The target is a transposase/invertase of the TIGR01784 family from Desulfonispora thiosulfatigenes DSM 11270, possibly just one domain of it. The starting design is an 87-residue helical minibinder. All structures and binding outcomes here are computer predictions, not measurements.

Target sequence: MAGEILEKLSQDEKARAIYQQRRKWYLDKVSSEKYFLSKGREEGIKEGIKEGIKEGIKEGIKEGIKEGELKGKRDIAKKLISLGIEIDKIEEATKLSRAEIEEIANE

Starting design: SIMDEIEIMFVTAIVTGSRNLIAKLADIMFLSPDVLENVVDLLREEIKDPKKLKKVAKELWEAVKDNVRKIVERMMKRRKKKKKKNN

A model of the two together, with the target as the first chain:
Amino acid sequence: MAGEILEKLSQDEKARAIYQQRRKWYLDKVSSEKYFLSKGREEGIKEGIKEGIKEGIKEGIKEGIKEGELKGKRDIAKKLISLGIEIDKIEEATKLSRAEIEEIANE
Amino acid sequence: SIMDEIEIMFVTAIVTGSRNLIAKLADIMFLSPDVLENVVDLLREEIKDPKKLKKVAKELWEAVKDNVRKIVERMMKRRKKKKKKNN
Repeated sequence: MAGEILEKLSQDEKARAIYQQRRKWYLDKVSSEKYFLSKGREEGIKEGIKEGIKEGIKEGIKEGIKEGELKGKRDIAKKLISLGIEIDKIEEATKLSRAEIEEIANE
Repeated sequence: SIMDEIEIMFVTAIVTGSRNLIAKLADIMFLSPDVLENVVDLLREEIKDPKKLKKVAKELWEAVKDNVRKIVERMMKRRKKKKKKNN
């Protein structure tokens, strides 16, 4: 049972990787007629995404890191609550206090 | 768009558990990598159906995307400001 689920998730991962390769390739190759099907340069796509996003975030404001982390945690916690996930598990994952999680639940 | 690409990374990270994608996303979202890893692992443990997990990943993205957009917009605004000064 666990092996079947992992195998299925691995297939989804491969499909996502192929999608990312094709999207990036298409955007970069508008001026080119060459087509790179299914084989994709998985390393090249990972490097291009990594570098582009890293550059955009590298200039982040130190003060905003702390505020952004709390905001991100609260947004995540709110969704996890709506999914019916136990408060104890949400506390462990997000590192928010129970009081904070209960506050989010009552908003 | 850049937001569309980040969404794809986000959904893929949850569906696959990729530590590489999680690390990149943690930087974008101003989250510690430990927290994002824990959340991804929690979702993957609680939701065994891959189709449902993917759907939930998209729903979680909708819940956090406004915060991510603000971060990206601040970065773009600073780059535009720098470009003007150099002009």

The binder sits mainly against the target's C-terminal helices. From binder helix 3, Val35, Val39, Leu42 and Leu43 cover a patch that includes target Ile76, Leu80, Ile85 and Thr94. From helix 4, Val56 meets target Leu83 and Leu60 meets target Ile76. Binder Glu46 and Glu59 form salt bridges with target Lys89 and Lys79, respectively. Each mutant carries replacements in the binder and is compared with the incumbent, the best design so far.

What does Ile47Phe do in the loop after helix 3?

Prediction: The mutant ranks higher and becomes the incumbent. Ile47 has no lasting contact with the target, whereas Phe47 rests against target Leu83. The binder also resettles, bringing its Ala63 against target Lys79. The longer reach of the aromatic ring probably extends the hydrophobic interface to this leucine.

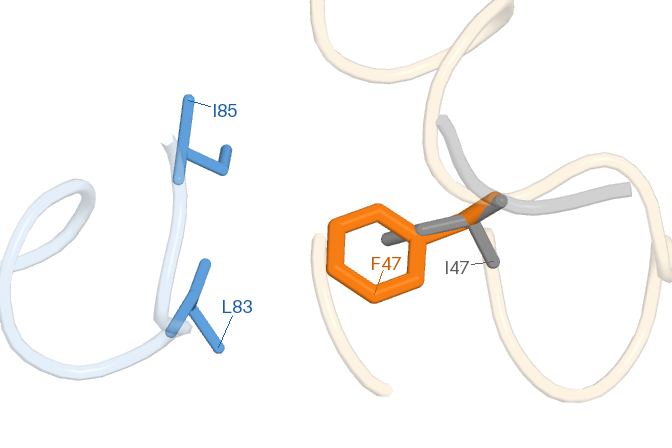
Ile47Phe beside target Leu83 and Ile85, with the old side chain gray, the new one orange and target residues blue. Only one of the repeated predictions is pictured each time, with dashes for its possible hydrogen bonds; the discussion ignores those that don't recur across predictions.

How does Glu46Pro fare at the end of helix 3?

Prediction: It comes out behind. Glu46 lies along target Ile85 and pairs with target Lys89, and proline does neither. As the binder moves, its Leu31 also leaves target Gly72. Losing the charge and reach of glutamate is a likely cost, and proline may distort the helix too.

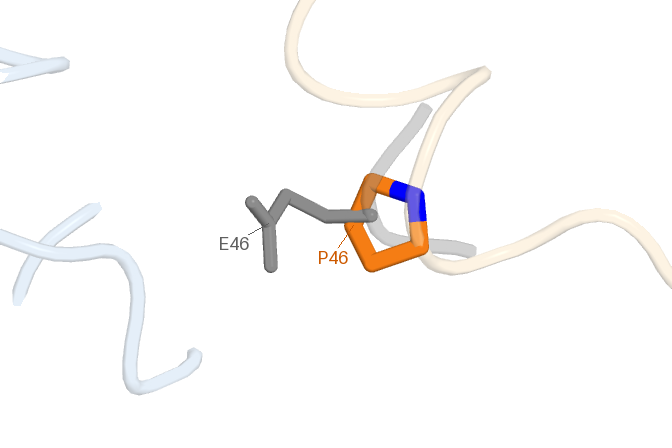
Glu46Pro, with no target residue near enough to be drawn.

And Glu46Asp at the same position?

Prediction: This mutant ranks lower. Aspartate preserves the salt bridge to target Lys89 but loses the contact with target Ile85, and binder Phe47 comes away from target Leu83. Taken with the proline result, this suggests that charge alone is insufficient: glutamate's extra methylene seems to let it serve a hydrophobic neighbor as well.

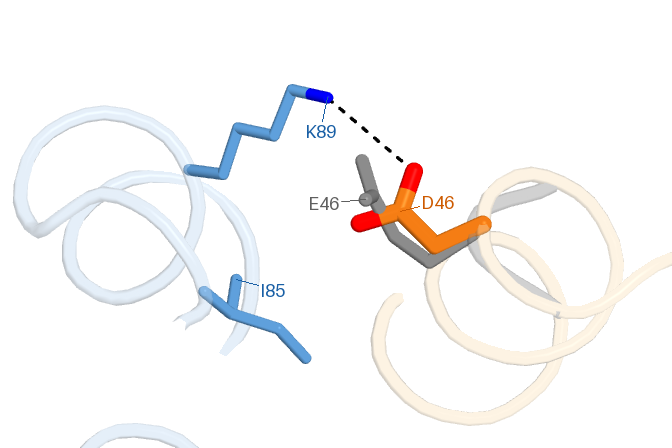
Glu46Asp with target Ile85 and Lys89.

What happens with Phe30Glu, Leu42Phe and Lys85Tyr together?

Prediction: The mutant falls far behind, and the model cannot place it reliably. In the incumbent, loop residue Phe30 only grazes target Glu69, Leu42 fits against target Ile85 and Lys89, and Lys85 in helix 4 has no regular partner. A ring at 42 could crowd the interface, and an acid at 30 could repel target Glu69, but the effects cannot be separated.

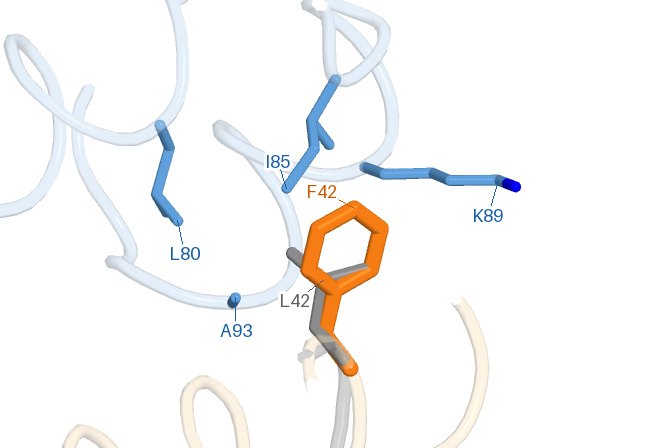
Leu42Phe with target Leu80, Ile85, Lys89 and Ala93.

What comes of Arg79Glu in helix 4?

Prediction: The ranking is about level, so the incumbent stays. Arg79 has no consistent target contact, and Glu79 merely brushes target Gln21. Binder Asp34 picks up a salt bridge to target Lys95 in the adjusted pose, without net benefit. The charge at 79 appears to matter little in this design.

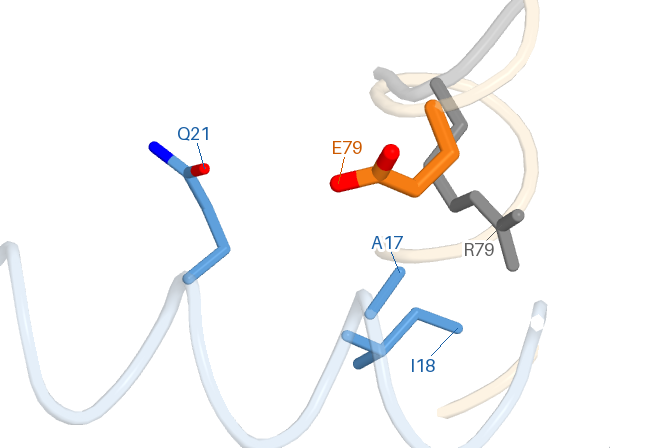
Arg79Glu near target Ala17, Ile18 and Gln21.

How does Ala26Tyr in helix 2 compare?

Prediction: It ranks below the incumbent. Neither side chain holds a contact with the target, so the contacts leave the drop unexplained. The binder does sit differently, perhaps because the bulky ring disturbs its own helix packing.

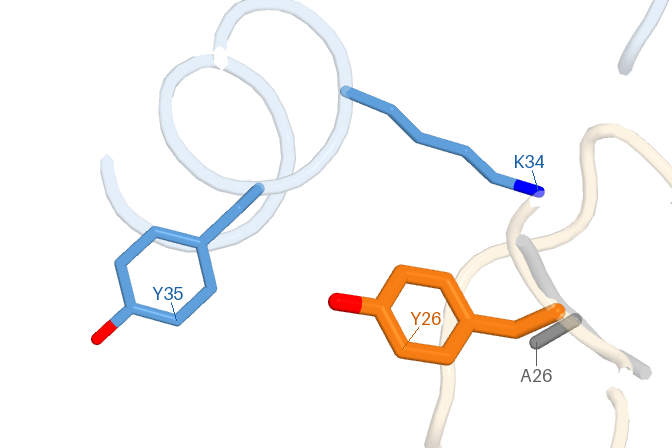
Ala26Tyr near target Lys34 and Tyr35.

What about Lys82Val, late in helix 4?

Prediction: The two designs come out roughly even, and Lys82 is retained. Although the pose moves, neither lysine nor valine engages the target steadily, which probably explains why the lost charge goes unnoticed.

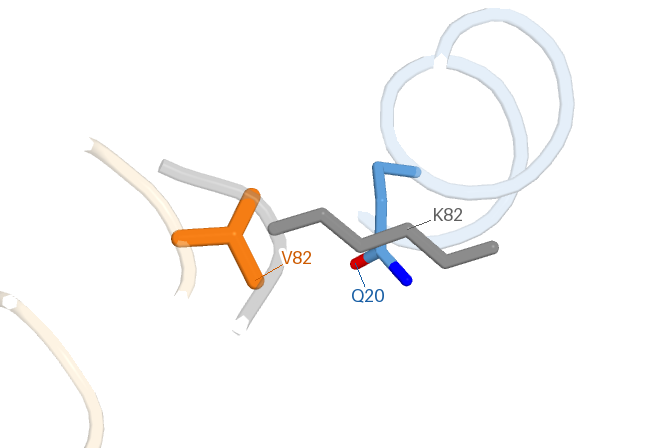
Lys82Val near target Gln20.

Where do Asn38Ile, Arg78Val and Lys85Gln leave the design?

Prediction: They leave it far lower in the ranking, with no trustworthy pose. Beforehand, Asn38 in helix 3 rests on target Ala93, while in helix 4 Arg78 skims target Arg22 and Trp25 and Lys85 has no settled contact. A branched hydrophobic residue may fit poorly beside target Ala93, though any of the three could contribute.

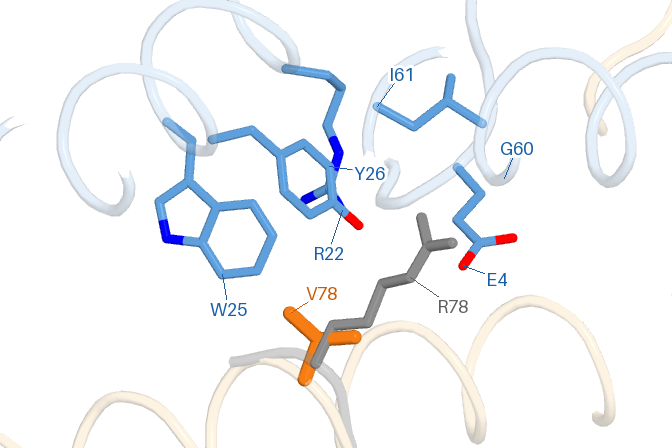
Arg78Val with target residues including Arg22, Trp25 and Tyr26.

How do Ser32His, Ala63His and Arg79Ser work out together?

Prediction: This combination comes out far behind, and its placement is uncertain. In the incumbent, the loop backbone at Ser32 hydrogen-bonds to target Glu69, Ala63 in helix 4 sits against target Lys79, and Arg79 lacks a regular partner. Since position 79 tolerates glutamate, suspicion falls more on the histidines, which put rings where small residues meet the target. Neither is tested alone.

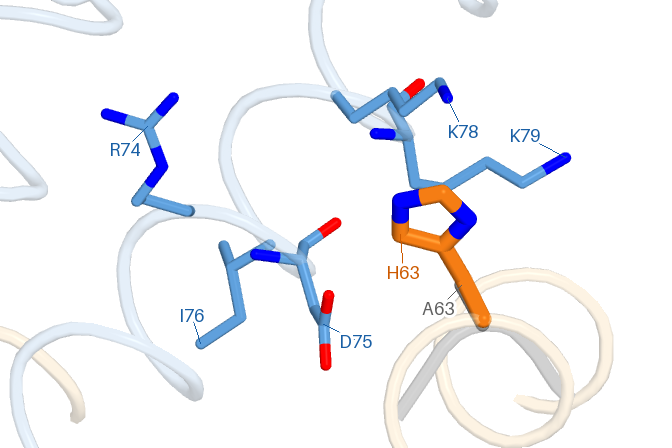
Ala63His with target residues including Asp75, Ile76 and Lys79.

What is the effect of Ile28Gln, Leu31Asp and Arg78Phe?

Prediction: The mutant ranks much lower and yields no dependable complex. In the incumbent, Ile28 in helix 2 has no stable target contact, loop residue Leu31 lies over target Gly72, and Arg78 lightly touches target Arg22 and Trp25. Aspartate at 31 would trade a nonpolar contact for a negative charge near target Glu69, a plausible but unisolated cause.

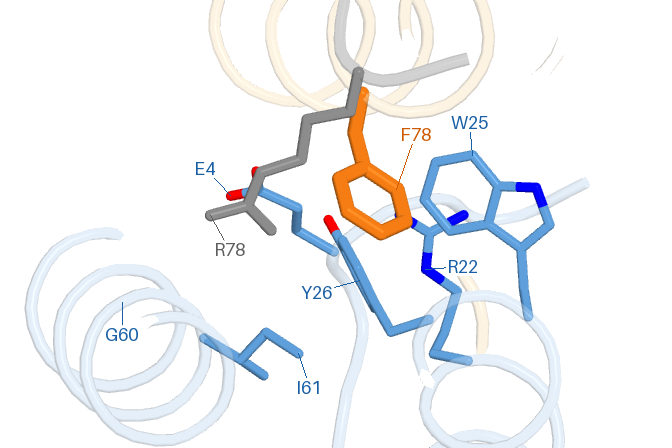
Arg78Phe with target residues including Arg22, Trp25 and Tyr26.

What follows from Asp34Glu, Val68Thr and Glu73Arg?

Prediction: The mutant comes out ahead, and all three replacements are carried forward. In helix 3, Glu34 forms a salt bridge with target Lys95 that Asp34 lacks in the previous incumbent. Positions 68 and 73 in helix 4 have no persistent target contact before or after. The new pose also brings binder Asp27, Ile28 and Phe30 against target Ile49, Ile45 and Ile53, respectively. The longer acid may help, but it cannot take sole credit, particularly as a similar bridge brings no gain in the Arg79Glu mutant.

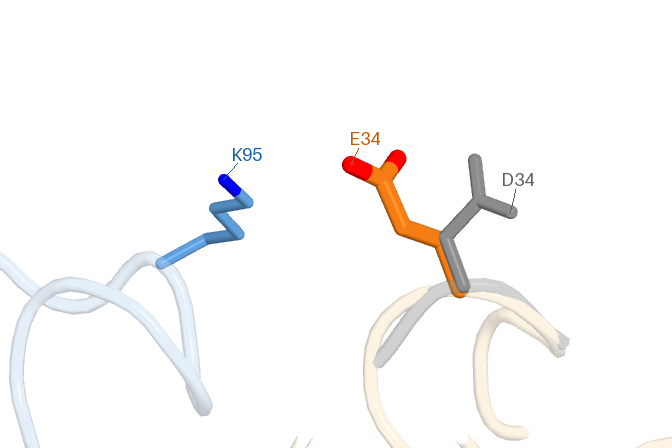
Asp34Glu with target Lys95.

How does Asn67Leu in helix 4 turn out?

Prediction: It ranks lower. Both residues touch target Lys71, but only asparagine can hydrogen-bond through its side chain to the backbone of target Gly68. The binder gains a backbone hydrogen bond from Ser32 to target Glu69, while its Ile2, Glu5 and Asp27 lose their partners. The amide likely helps position this edge of the interface.

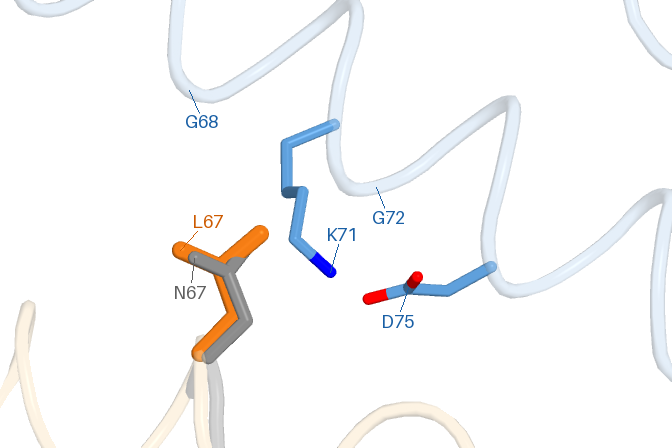
Asn67Leu with target Gly68, Lys71, Gly72 and Asp75.

What do Ser32Asn, Asn38Asp and Lys51Pro do as a set?

Prediction: They put the design far behind, with no convincing pose. In the incumbent, Ser32 just reaches target Glu69, Asn38 touches target Ala93 and hydrogen-bonds to its backbone, and Lys51 has no steady partner. Aspartate cannot donate a hydrogen bond as asparagine does, and proline may disturb the start of helix 4. The blame could be shared.

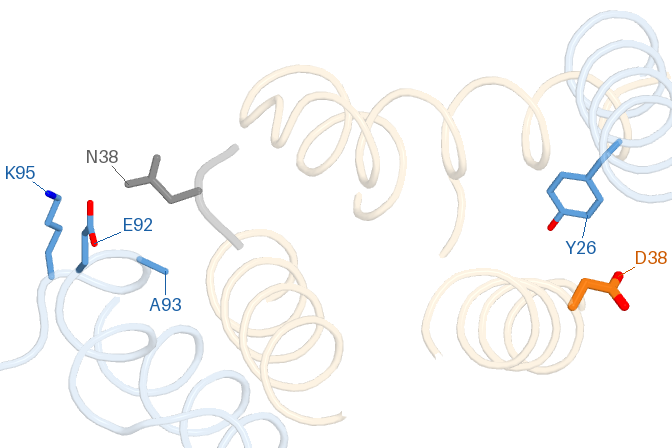
Asn38Asp with target Tyr26, Glu92, Ala93 and Lys95.

What does Leu31Thr do in the loop between helices 2 and 3?

Prediction: The mutant ranks far lower. Leu31 makes light contact with target Glu69, Gly72, Lys73 and Ile76, while threonine retains only a glancing touch on target Glu69. The binder shifts, and its Ile2, Glu5 and Asp27 lose contacts. Leucine seems to fill the space over the target's glycine in a way a short polar residue cannot, which also fits the earlier mutant containing Leu31Asp.

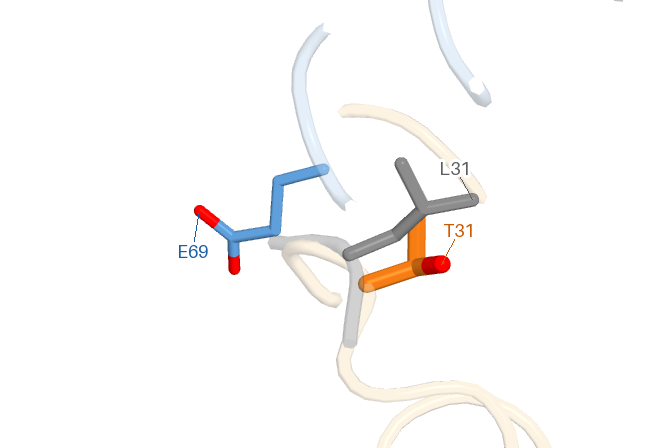
Leu31Thr with target Glu69.

How does Ile8Tyr in helix 1 fare?

Prediction: It ranks about the same and is not adopted. Ile8 leans on target Tyr26, whereas Tyr8 finds no lasting partner. Binder Glu5, Asp27 and Ile28 also lose their contacts with target Arg41, Ile49 and Ile45 as the pose changes. These contacts apparently contribute little, so losing some of them may not explain the drops with Asn67Leu and Leu31Thr.

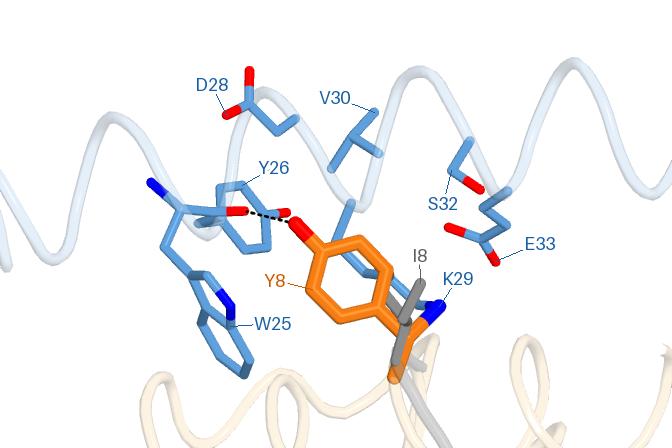
Ile8Tyr with target residues including Trp25, Tyr26 and Lys29.

What about Glu5Trp, Leu42His and Met75Phe together?

Prediction: The mutant comes out far behind, and the model finds no reliable arrangement. The replacements affect Glu5's salt bridge to target Arg41, Leu42's fit against target Ile85 and Lys89, and Met75's contact with target Gly48 and Ile49. Each introduces a rigid ring. As with Leu42Phe, a ring at 42 accompanies a large drop, but other replacements cloud the cause.

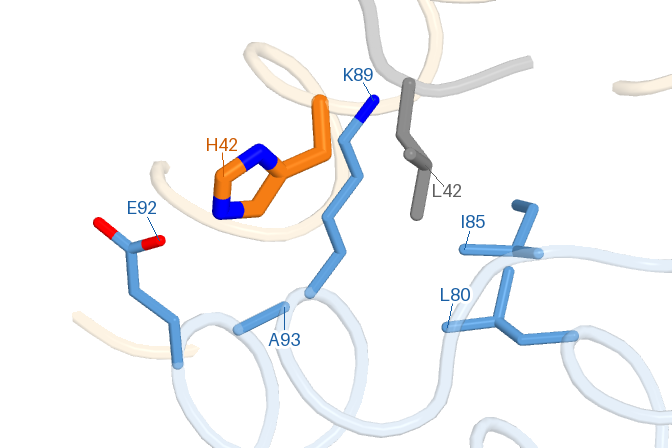
Leu42His with target residues including Leu80, Ile85 and Lys89.

And Leu42Ile on its own?

Prediction: This ranks lower than the incumbent. Isoleucine still meets target Ile85 and Lys89, but the binder moves, and its Asp27, Ile28 and Phe30 leave their target isoleucines. The local contacts do not explain the drop. Branching nearer the backbone may alter the fit, and a preference for leucine's shape would agree with both ring-bearing mutants.

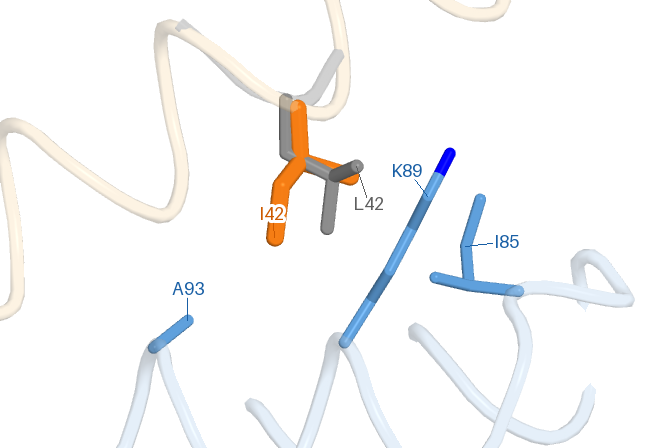
Leu42Ile with target Ile85, Lys89 and Ala93.

What changes with Lys82His?

Prediction: The ranking hardly moves, and the incumbent stands. Lys82 now forms a salt bridge with target Glu47 and touches target Glu51, whereas histidine only grazes target Trp25. Binder Ile2 and Asp27 lose contacts too. As with Lys82Val, the lysine appears dispensable, even when modelled in a salt bridge.

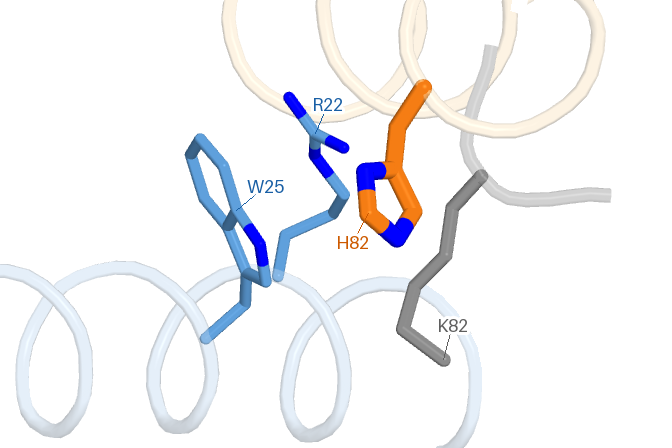
Lys82His near target Arg22 and Trp25.

How do Val15Thr, Asp27Gly and Phe30Gln fare together?

Prediction: The mutant comes out ahead, and all three are kept. In helix 1, Thr15 hydrogen-bonds to target Arg22, where valine has no regular contact. Position 27 in helix 2 trades contact with target Ile49 for a faint touch on target Gly56. Loop position 30 leaves target Ile53 and Ile65 and just brushes target Glu69. In the new pose, binder Ser1 and Asp4 hydrogen-bond to target Tyr26, while Glu5 loses target Arg41 and Ile28 loses target Ile45 and Ile49. Better seating of helix 1 may outweigh these losses, though no replacement is isolated.

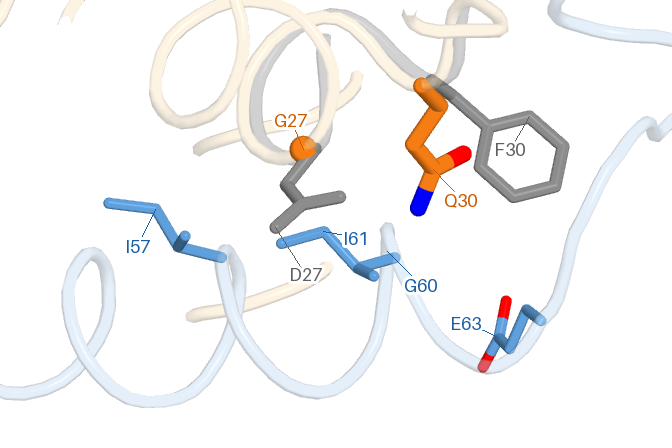
Phe30Gln and Asp27Gly with target Ile57, Gly60, Ile61 and Glu63.

This mutant is the best design overall and ranks far above the start, with a confidently predicted interface. It carries Val15Thr, Asp27Gly, Phe30Gln, Asp34Glu, Ile47Phe, Val68Thr and Glu73Arg.

Final design: SIMDEIEIMFVTAITTGSRNLIAKLAGIMQLSPEVLENVVDLLREEFKDPKKLKKVAKELWEAVKDNTRKIVRRMMKRRKKKKKKNN

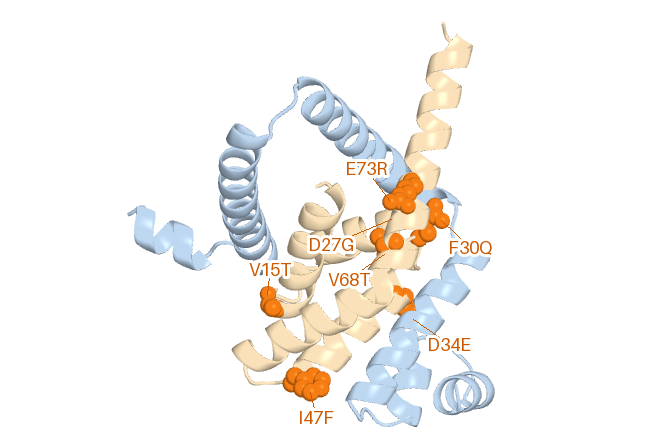
The final complex, with the target pale blue, the binder pale orange and side chains that differ from the start as orange spheres.

For this target, the predictions favor a closely fitted hydrophobic core from binder helices 3 and 4 over target Ile76, Leu80, Leu83 and Ile85. Single replacements support leucine at binder position 31 over target Gly72, leucine at 42 against target Ile85, and phenylalanine at 47 against target Leu83. They also favor glutamate at 46, which reaches both target Ile85 and Lys89, and asparagine at 67 near target Gly68 and Lys71.

Support is less direct for binder Glu34 opposite target Lys95, Asn38 beside target Ala93, a small residue at 63, and Thr15 near target Arg22, since these are only changed in combinations. Binder positions 8, 79 and 82 tolerate the single replacements tried. The predictions count against shortening Glu46 or making it proline, putting a short polar residue at 31, reshaping Leu42, removing the amide at 67, and placing a bulky tyrosine at 26.